Design review of a minibinder against a Myxococcales DUF4304 protein

The target is a DUF4304 domain-containing protein from a Myxococcales bacterium, and the sequence used may be one domain of it. The site spans strand, loop and helix, with aromatic side chains among polar and charged ones. The binder is a 94-residue minibinder that meets it mainly with its second and third helices.

Target sequence: MPAPQAQDHHPDQILDFLAKRGFDGLRARKRGTAVIVESGPHSEPLNHFRVRRDTVHLWRLDFADHRGRWESTLFRGQLDALLEIVVSQFPWTISNPERI

Starting binder: NNLSNKEFNRLIRLTIKESKSVKILQMAVRMVMKRLANPKLSPKRRRRLIRYKYRLNRPLIRALQIEMGLLSPDAEEEEEEEEEEEEEEDEDED

This is the structural model for those sequences.
């Protein structure tokens, strides 16, 4: 059964979660089953992480690598649980270098 | 922080390649982020530090997944090809 698409409300939901925890200056956009979190100018975006749907209720987490590709993780769960992993265990991945 | 850029780059590259310690890898990330906080960085130095920030992710993800019991320590590691890196001491002329 194919993974469901990301929905129109997911980017803002993710950004709201991150902003409430002190991470601003980020953008989020849908791409297929995923929402990509990025920053920087639109002409040179810096990808940070993506979450992608696995089932109706479950997501997977990938981090950007230095070559512009995605590094898969074994983290799988509800969206808020994955976002909590990002902010609590990988906060440097969402810090804007221009704002450090 | 008394390391030259050359010594720092070598330390970070060695840490990326060799360390399996969450603590050591997290310390390396903090060192990179501290240098990224310098507003006077040249664009070239900033890009290199950003690249190190990203390169530290893979070993850290692996180390944390092992610590959390999600991954076996014996699991195959995908070896990342090293990009050719020139040590450019001239970037820190200030």
């Amino acid at each position: 059964m194919p993974a469901p698409q990301a929905q129109d409300h997911h980017p803002d939901q993710i950004l709201d979660f991150l902003a409430k925890r002190g991470f601003d200056g980020l953008r989020a956009r849908k791409r297929g089953t995923a929402v990509i979190v990025e920053s920087g100018p639109h002409s040179e975006p810096l990808n940070h992480f993506r979450v992608r749907r696995d089932t109706v209720h479950l997501w997977r987490l990938d981090f950007a690598d230095h070559r512009g590709r995605w590094e898969s993780t074994l983290f799988r769960g509800q969206l808020d649980a994955l976002l909590e992993i990002v902010v609590s265990q990988f906060p440097w991945t969402i810090s804007n270098p221009e704002r450090i | 922080n008394n390391l030259s850029n050359k010594e720092f780059n070598r330390l970070i590259r060695l840490t990326i390649k060799e360390s399996k310690s969450v603590k050591i890898l997290q310390m390396a990330v903090r060192m990179v982020m501290k240098r990224l906080a310098n507003p006077k960085l040249s664009p070239k130095r900033r890009r290199r530090l950003i690249r190190y920030k990203y390169r530290l992710n893979r070993p850290l993800i692996r180390a944390l997944q092992i610590e959390m019991g999600l991954l076996s320590p014996d699991a195959e590691e995908e070896e990342e090809e090293e990009e050719e890196e020139e040590e450019e001491e001239d970037e820190d002329e200030d």

At the outset, the binder's third helix runs past the target's His66, Glu71, Phe63, Thr73 and Phe90 toward Leu74 and Phe75, while its second helix rests against the target's Trp92. All structures and outcomes here are computed, and none is measured in an experiment. Each variant mutates the running best binder and is compared with it.

1. E82A removes an acid from the binder's tail, where it only grazes the target's Arg67. Predicted binding is about the same. Ala82 has no lasting contact, and the glutamate probably contributes little. The starting design remains the running best.

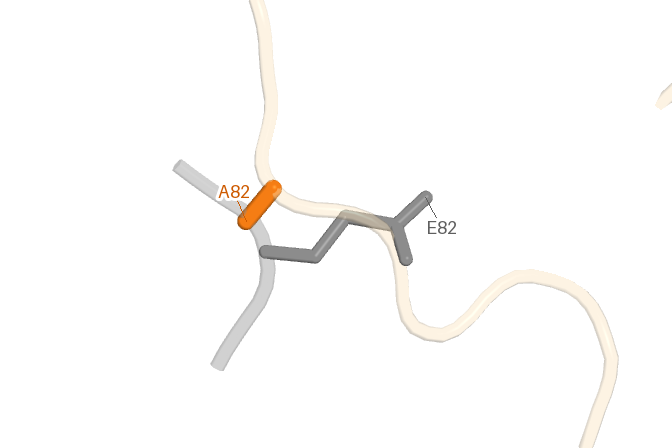
E82A, with no target residue near enough to draw; close-ups show the old side chain in gray, the new one in orange and target residues in blue. The close-ups each come from a single predicted structure, whose polar contacts are dashed; a bond that most other predictions lack is treated as absent in the text.

2. Y54N replaces a third-helix tyrosine that lies against the target's Leu46, Ala64, Asp65 and His66 and hydrogen-bonds to the Asn47 backbone. The prediction hardly changes, and the mutation is dropped. Asn54 keeps Asp65 and His66, and the binder's Asn57 gains a hydrogen bond to the target's Ala64 backbone. The ring appears dispensable.

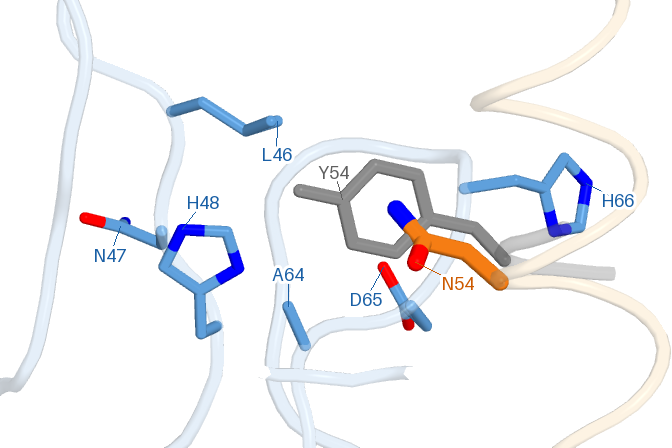
Y54N beside the target's Leu46, Asn47, Ala64, Asp65 and His66.

3. V29T swaps a methyl for a hydroxyl on a second-helix residue touching the target's Trp92. The variant is predicted to bind much better and becomes the running best. Thr29 still touches Trp92, and the binder's Gln26 now hydrogen-bonds to the side chain and backbone of the target's Gln89, while the binder's Tyr54 loses Leu46, Asn47 and Ala64. A polar group of similar size may help this helix settle with Gln26 in reach of its partner.

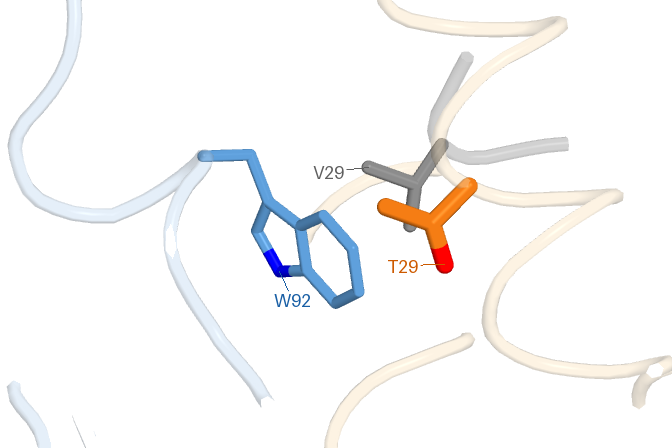
V29T beside the target's Trp92.

4. I61H changes a third-helix residue nestled among the target's Phe63, Thr73 and Phe90. Predicted binding is far worse, and the model cannot place the binder reliably. A polar ring probably fits poorly in this largely hydrophobic pocket.

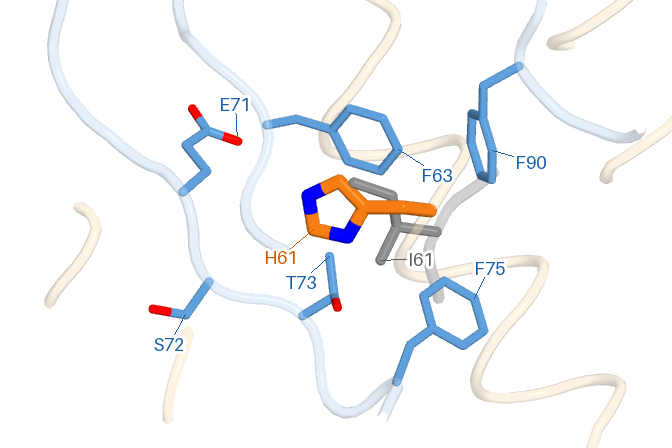
I61H with the target's Phe63, Thr73, Phe75 and Phe90.

5. T29I puts a larger, nonpolar side chain in place of the threonine against the target's Trp92. This variant is predicted to bind much worse. Ile29 retains that contact and the binder's Tyr54 regains its earlier partners, but the binder's Gln26 loses its bond to the target's Gln89 backbone. Taken with valine, this suggests that the position favors a small polar residue.

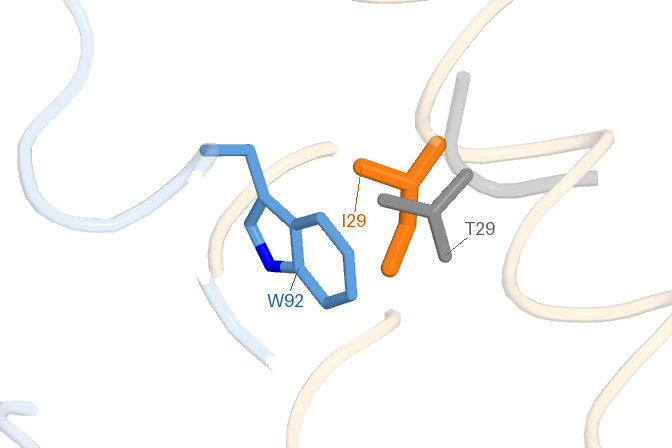
T29I beside the target's Trp92.

6. M33S and Q65I come together. The binder's Met33, in the second helix, touches the target's Trp92 and Pro97; its Gln65, in the third, hydrogen-bonds to the Leu74 backbone and lies against Leu74 and Phe75. The pair is predicted to bind far worse. The binder shifts, Ser33 only brushes Pro97, Ile65 keeps just Phe75, and the binder's Gln26 loses Gln89 and Trp92. Lost packing or the lost backbone bond could be responsible, and the mutations cannot be separated.

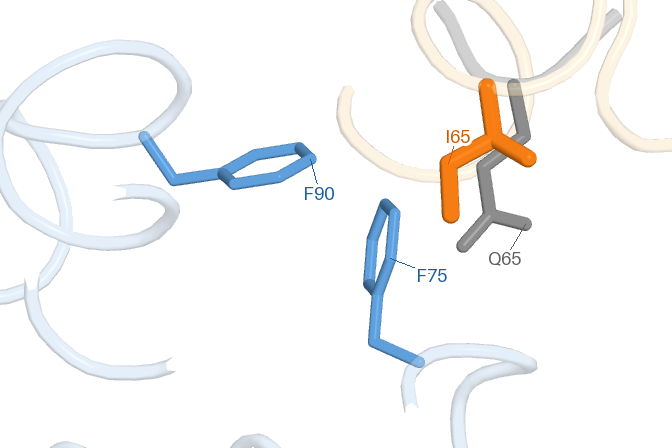
Q65I near the target's Phe75 and Phe90, with the old binder laid onto the new pose.

7. Q26L replaces the second-helix glutamine that hydrogen-bonds to the target's Gln89 and touches Trp92. The variant is predicted to bind worse. Leu26 keeps Trp92 but cannot form those bonds, and the binder moves, its Leu60 losing the target's Phe90 and its Leu64 losing Phe75 and Gln89. The amide probably helps hold the helices in position.

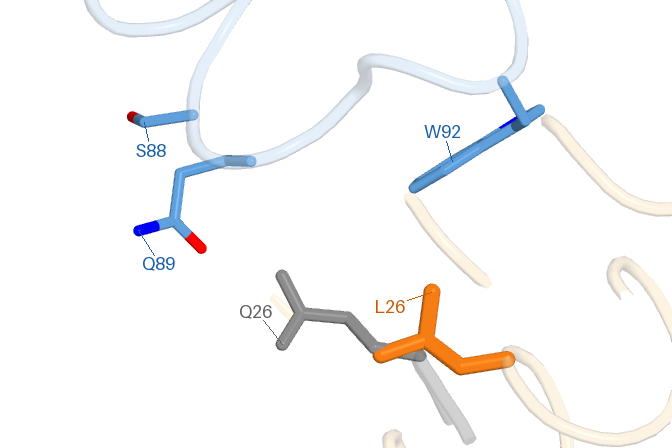
Q26L with the target's Ser88, Gln89 and Trp92.

8. V22Q lengthens a second-helix residue that just reaches the target's Gln89. Predicted binding is worse. Gln22 makes no firmer contact, and the binder's Gln26 loses its hydrogen bonds to Gln89. The new side chain may disturb that neighboring pairing.

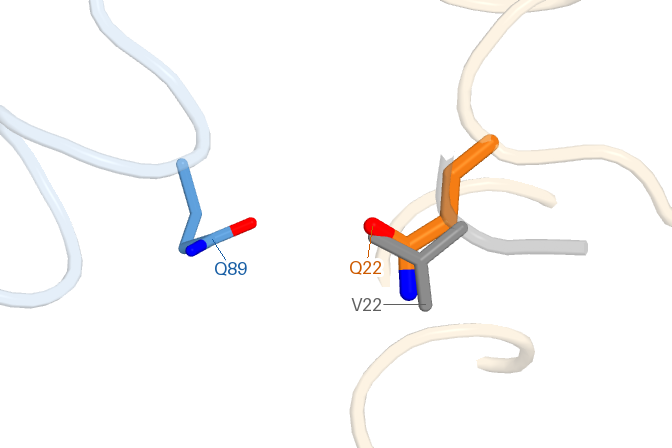
V22Q near the target's Gln89.

9. Y54S shrinks the tyrosine, which now touches only the target's Asp65 and His66. Predicted binding stays level, so tyrosine is kept. Ser54 hydrogen-bonds to the side chain and backbone of His66, perhaps just compensating for the ring.

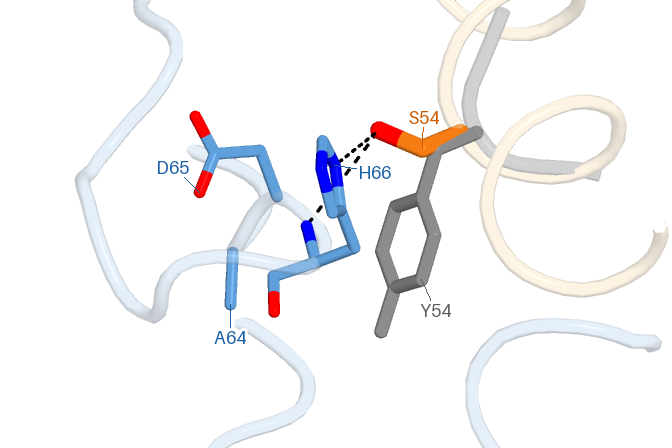
Y54S with the target's Ala64, Asp65 and His66.

10. Q65W replaces the glutamine that lies against the target's Leu74 and Phe75 and bonds to the Leu74 backbone. The variant is predicted to bind much worse, with no trustworthy placement of the binder. The indole is probably too bulky to reproduce that bond, which Ile65 also lacks.

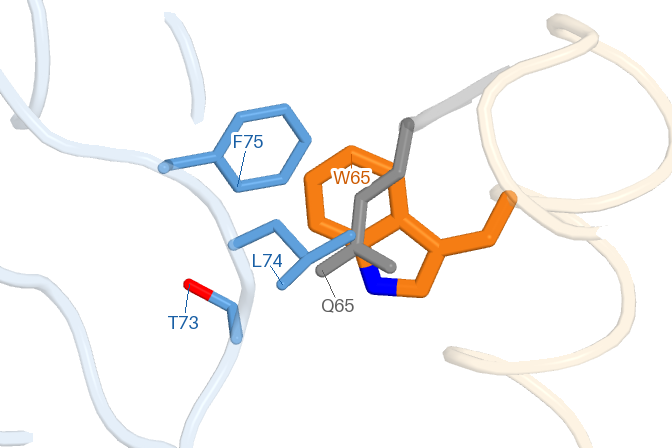
Q65W with the target's Thr73, Leu74 and Phe75.

11. A37E and Y54N alter a second-helix alanine that skims the target's Pro97 and the tyrosine against Asp65 and His66. Together they are predicted to bind far worse. Glu37 finds no stable partner, Asn54 keeps the tyrosine's contacts, and the binder's Asn57 loses its hydrogen bond to the target's Trp92. Y54N is neutral in the starting design, which casts suspicion on the added acid, but neither mutation is tested alone on this background.

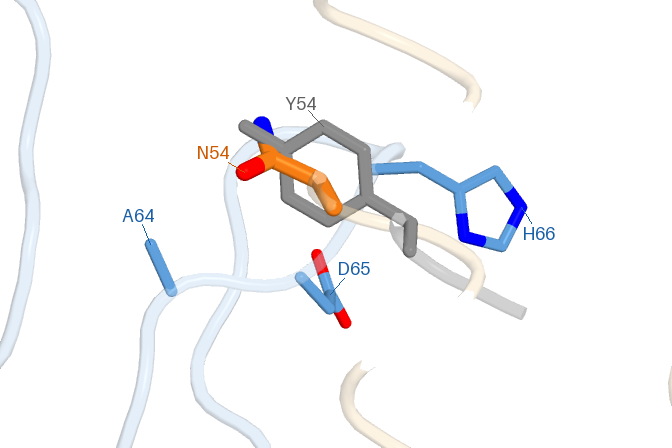
Y54N with the target's Ala64, Asp65 and His66.

12. Q26R puts a long, charged side chain where glutamine bonds to the target's Gln89 and touches Trp92. Predicted binding is much worse. Arg26 keeps Trp92 and a bond to the Gln89 side chain, but misses the backbone. Since leucine also lacks it, that backbone bond may be what makes glutamine suitable.

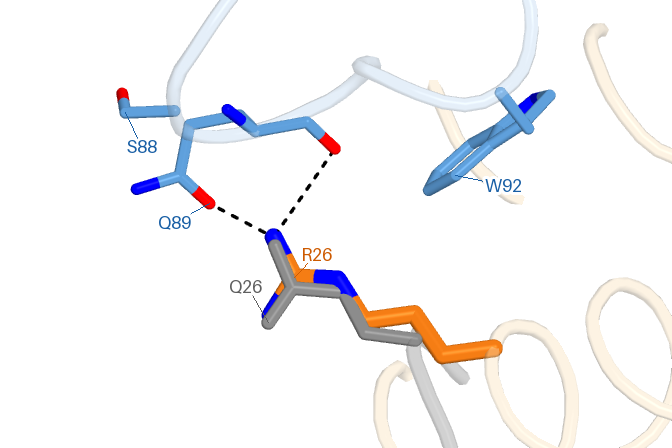
Q26R with the target's Ser88, Gln89 and Trp92.

13. Y54F and L64K change the tyrosine against the target's Asp65 and His66 and a third-helix leucine against Phe75, Gln89 and Phe90. This combination is predicted to bind worse. Phe54 adds Leu46 and Ala64. Lys64 keeps Phe90, loses Phe75 and hydrogen-bonds to Gln89, while the binder's Gln26 loses its bond to that side chain. The lysine may compete for Gln89 and bring charge to an aromatic patch, though its effect is not isolated.

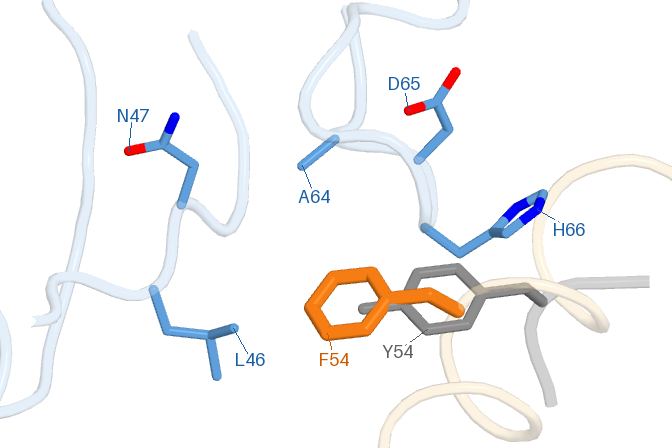
Y54F with the target's Leu46, Asn47, Ala64, Asp65 and His66.

14. M68W enlarges a third-helix residue resting on the target's Phe75. The prediction is essentially unchanged, and methionine stays. Trp68 also reaches the target's Ile85 and Gln89, so there seems to be room here but little reward for filling it.

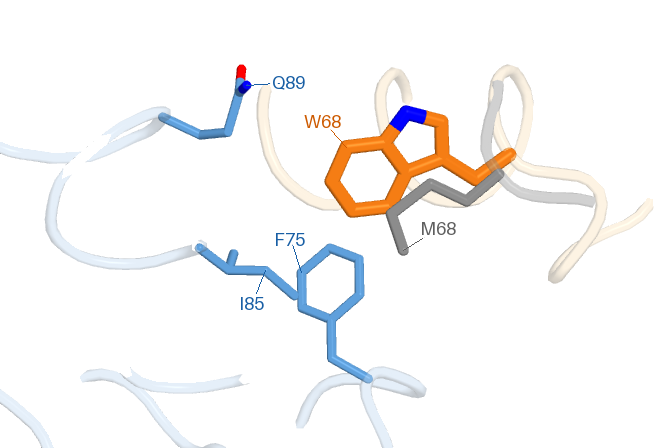
M68W with the target's Phe75, Ile85 and Gln89.

15. L60V shortens a third-helix residue touching the target's Phe90 and Trp92. The variant is predicted to bind better and becomes the running best. Val60 has the same partners, so the contacts do not explain the gain. A shorter side chain may simply fit more easily against the rings.

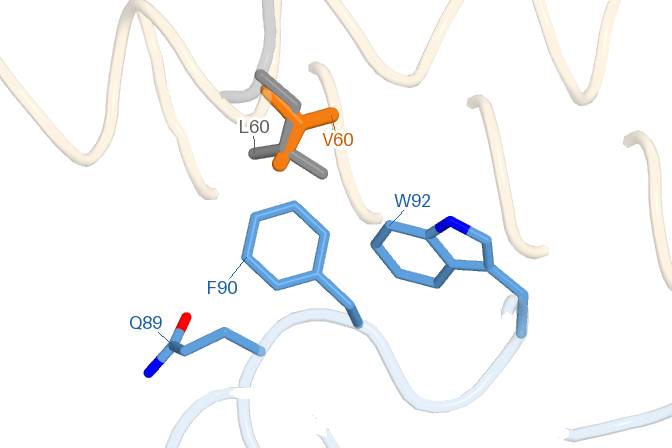
L60V with the target's Gln89, Phe90 and Trp92.

16. I61E puts an acid in place of the isoleucine among the target's Phe63, Thr73 and Phe90. Predicted binding is far worse, and the binder's position becomes uncertain. Burying a charge between phenylalanines is probably costly, consistent with the histidine result.

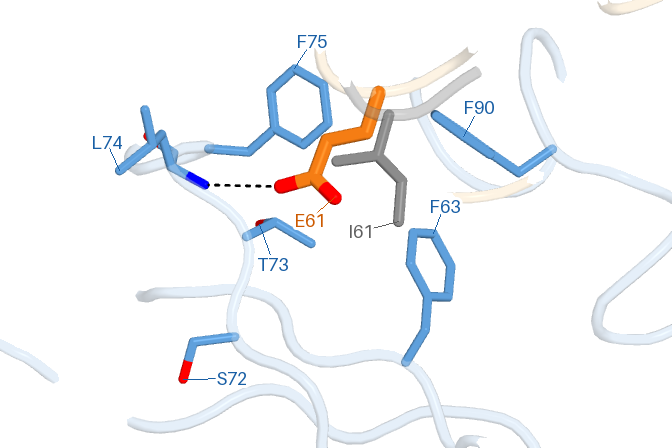
I61E with the target's Phe63, Thr73, Phe75 and Phe90.

17. I61V trims one carbon from the same isoleucine, against the target's Phe63, Thr73 and Phe90. The variant is predicted to bind about as well and is not adopted. Val61 keeps these partners, suggesting that the pocket accepts a slightly smaller residue provided it stays nonpolar.

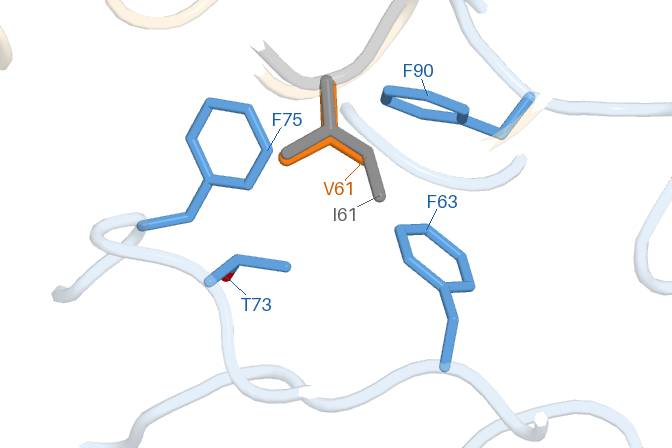
I61V with the target's Phe63, Thr73, Phe75 and Phe90.

18. R51L and I61V change a third-helix arginine with no lasting target contact in the running best and the isoleucine among the target's Phe63, Thr73 and Phe90. The pair is predicted to bind better, and both mutations enter the running best. Leu51 lies against the target's His66, and Val61 keeps its pocket. Because I61V alone is neutral on this background, the gain likely comes from R51L, perhaps because leucine covers the histidine ring more steadily than a flexible arginine.

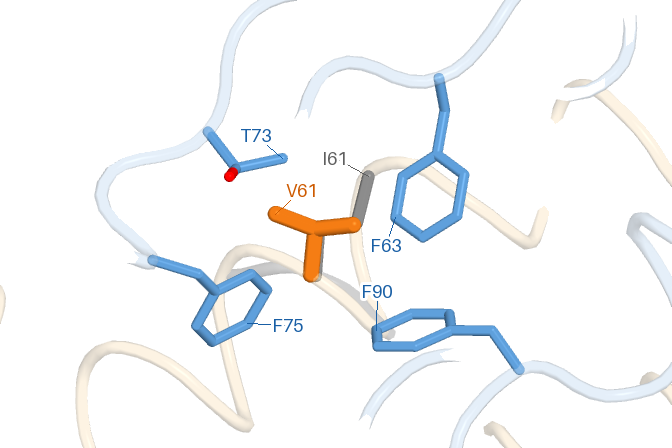
I61V in the double mutant, with the target's Phe63, Thr73, Phe75 and Phe90.

19. L11F enlarges a first-helix residue that makes no steady contact with the target. Predicted binding is much the same, and leucine stays. Phe11 also stays clear of the target, which probably explains the indifference.

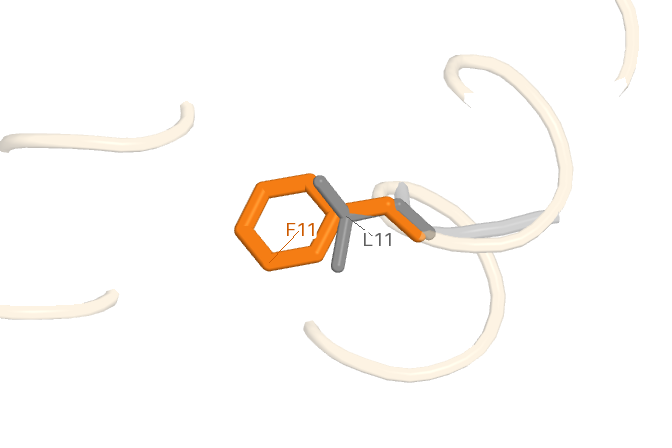
L11F, with no target residue close enough to draw.

The best design overall is variant 18, carrying V29T, R51L, L60V and I61V. It is predicted to bind far better than the starting design, and its interface is modelled with confidence.

Final binder: NNLSNKEFNRLIRLTIKESKSVKILQMATRMVMKRLANPKLSPKRRRRLILYKYRLNRPVVRALQIEMGLLSPDAEEEEEEEEEEEEEEDEDED

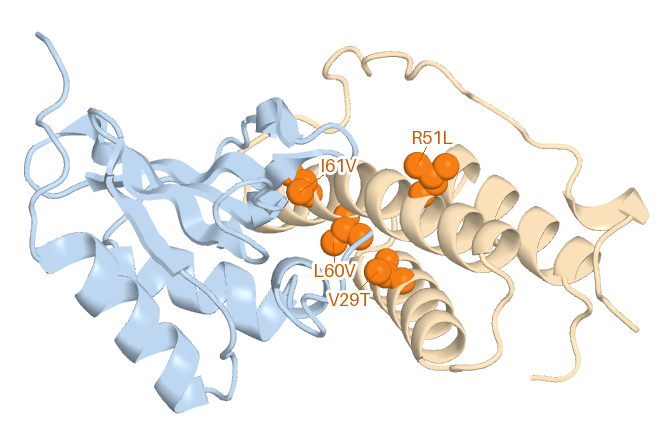
The final complex, with the target in pale blue, the binder in pale orange and the side chains that differ from the start as orange spheres.

The predictions favor a binder that covers the target's Phe63, Phe75, Phe90 and Trp92 with compact nonpolar side chains: valine or isoleucine at binder position 61, valine at 60 and probably leucine at 64. Beside this core, they favor the binder's Gln26 bonded to the target's Gln89, Gln65 bonded to the target's Leu74 backbone, and Thr29 against the target's Trp92. Leucine at binder position 51 appears to suit the target's His66. Binder positions 54 and 68 tolerate changes in size, and extra contacts there bring no predicted gain. The predictions argue against polar or charged residues at 61, a larger nonpolar residue at 29, tryptophan at 65, and changes at 22 or 26 that break the pairing with the target's Gln89.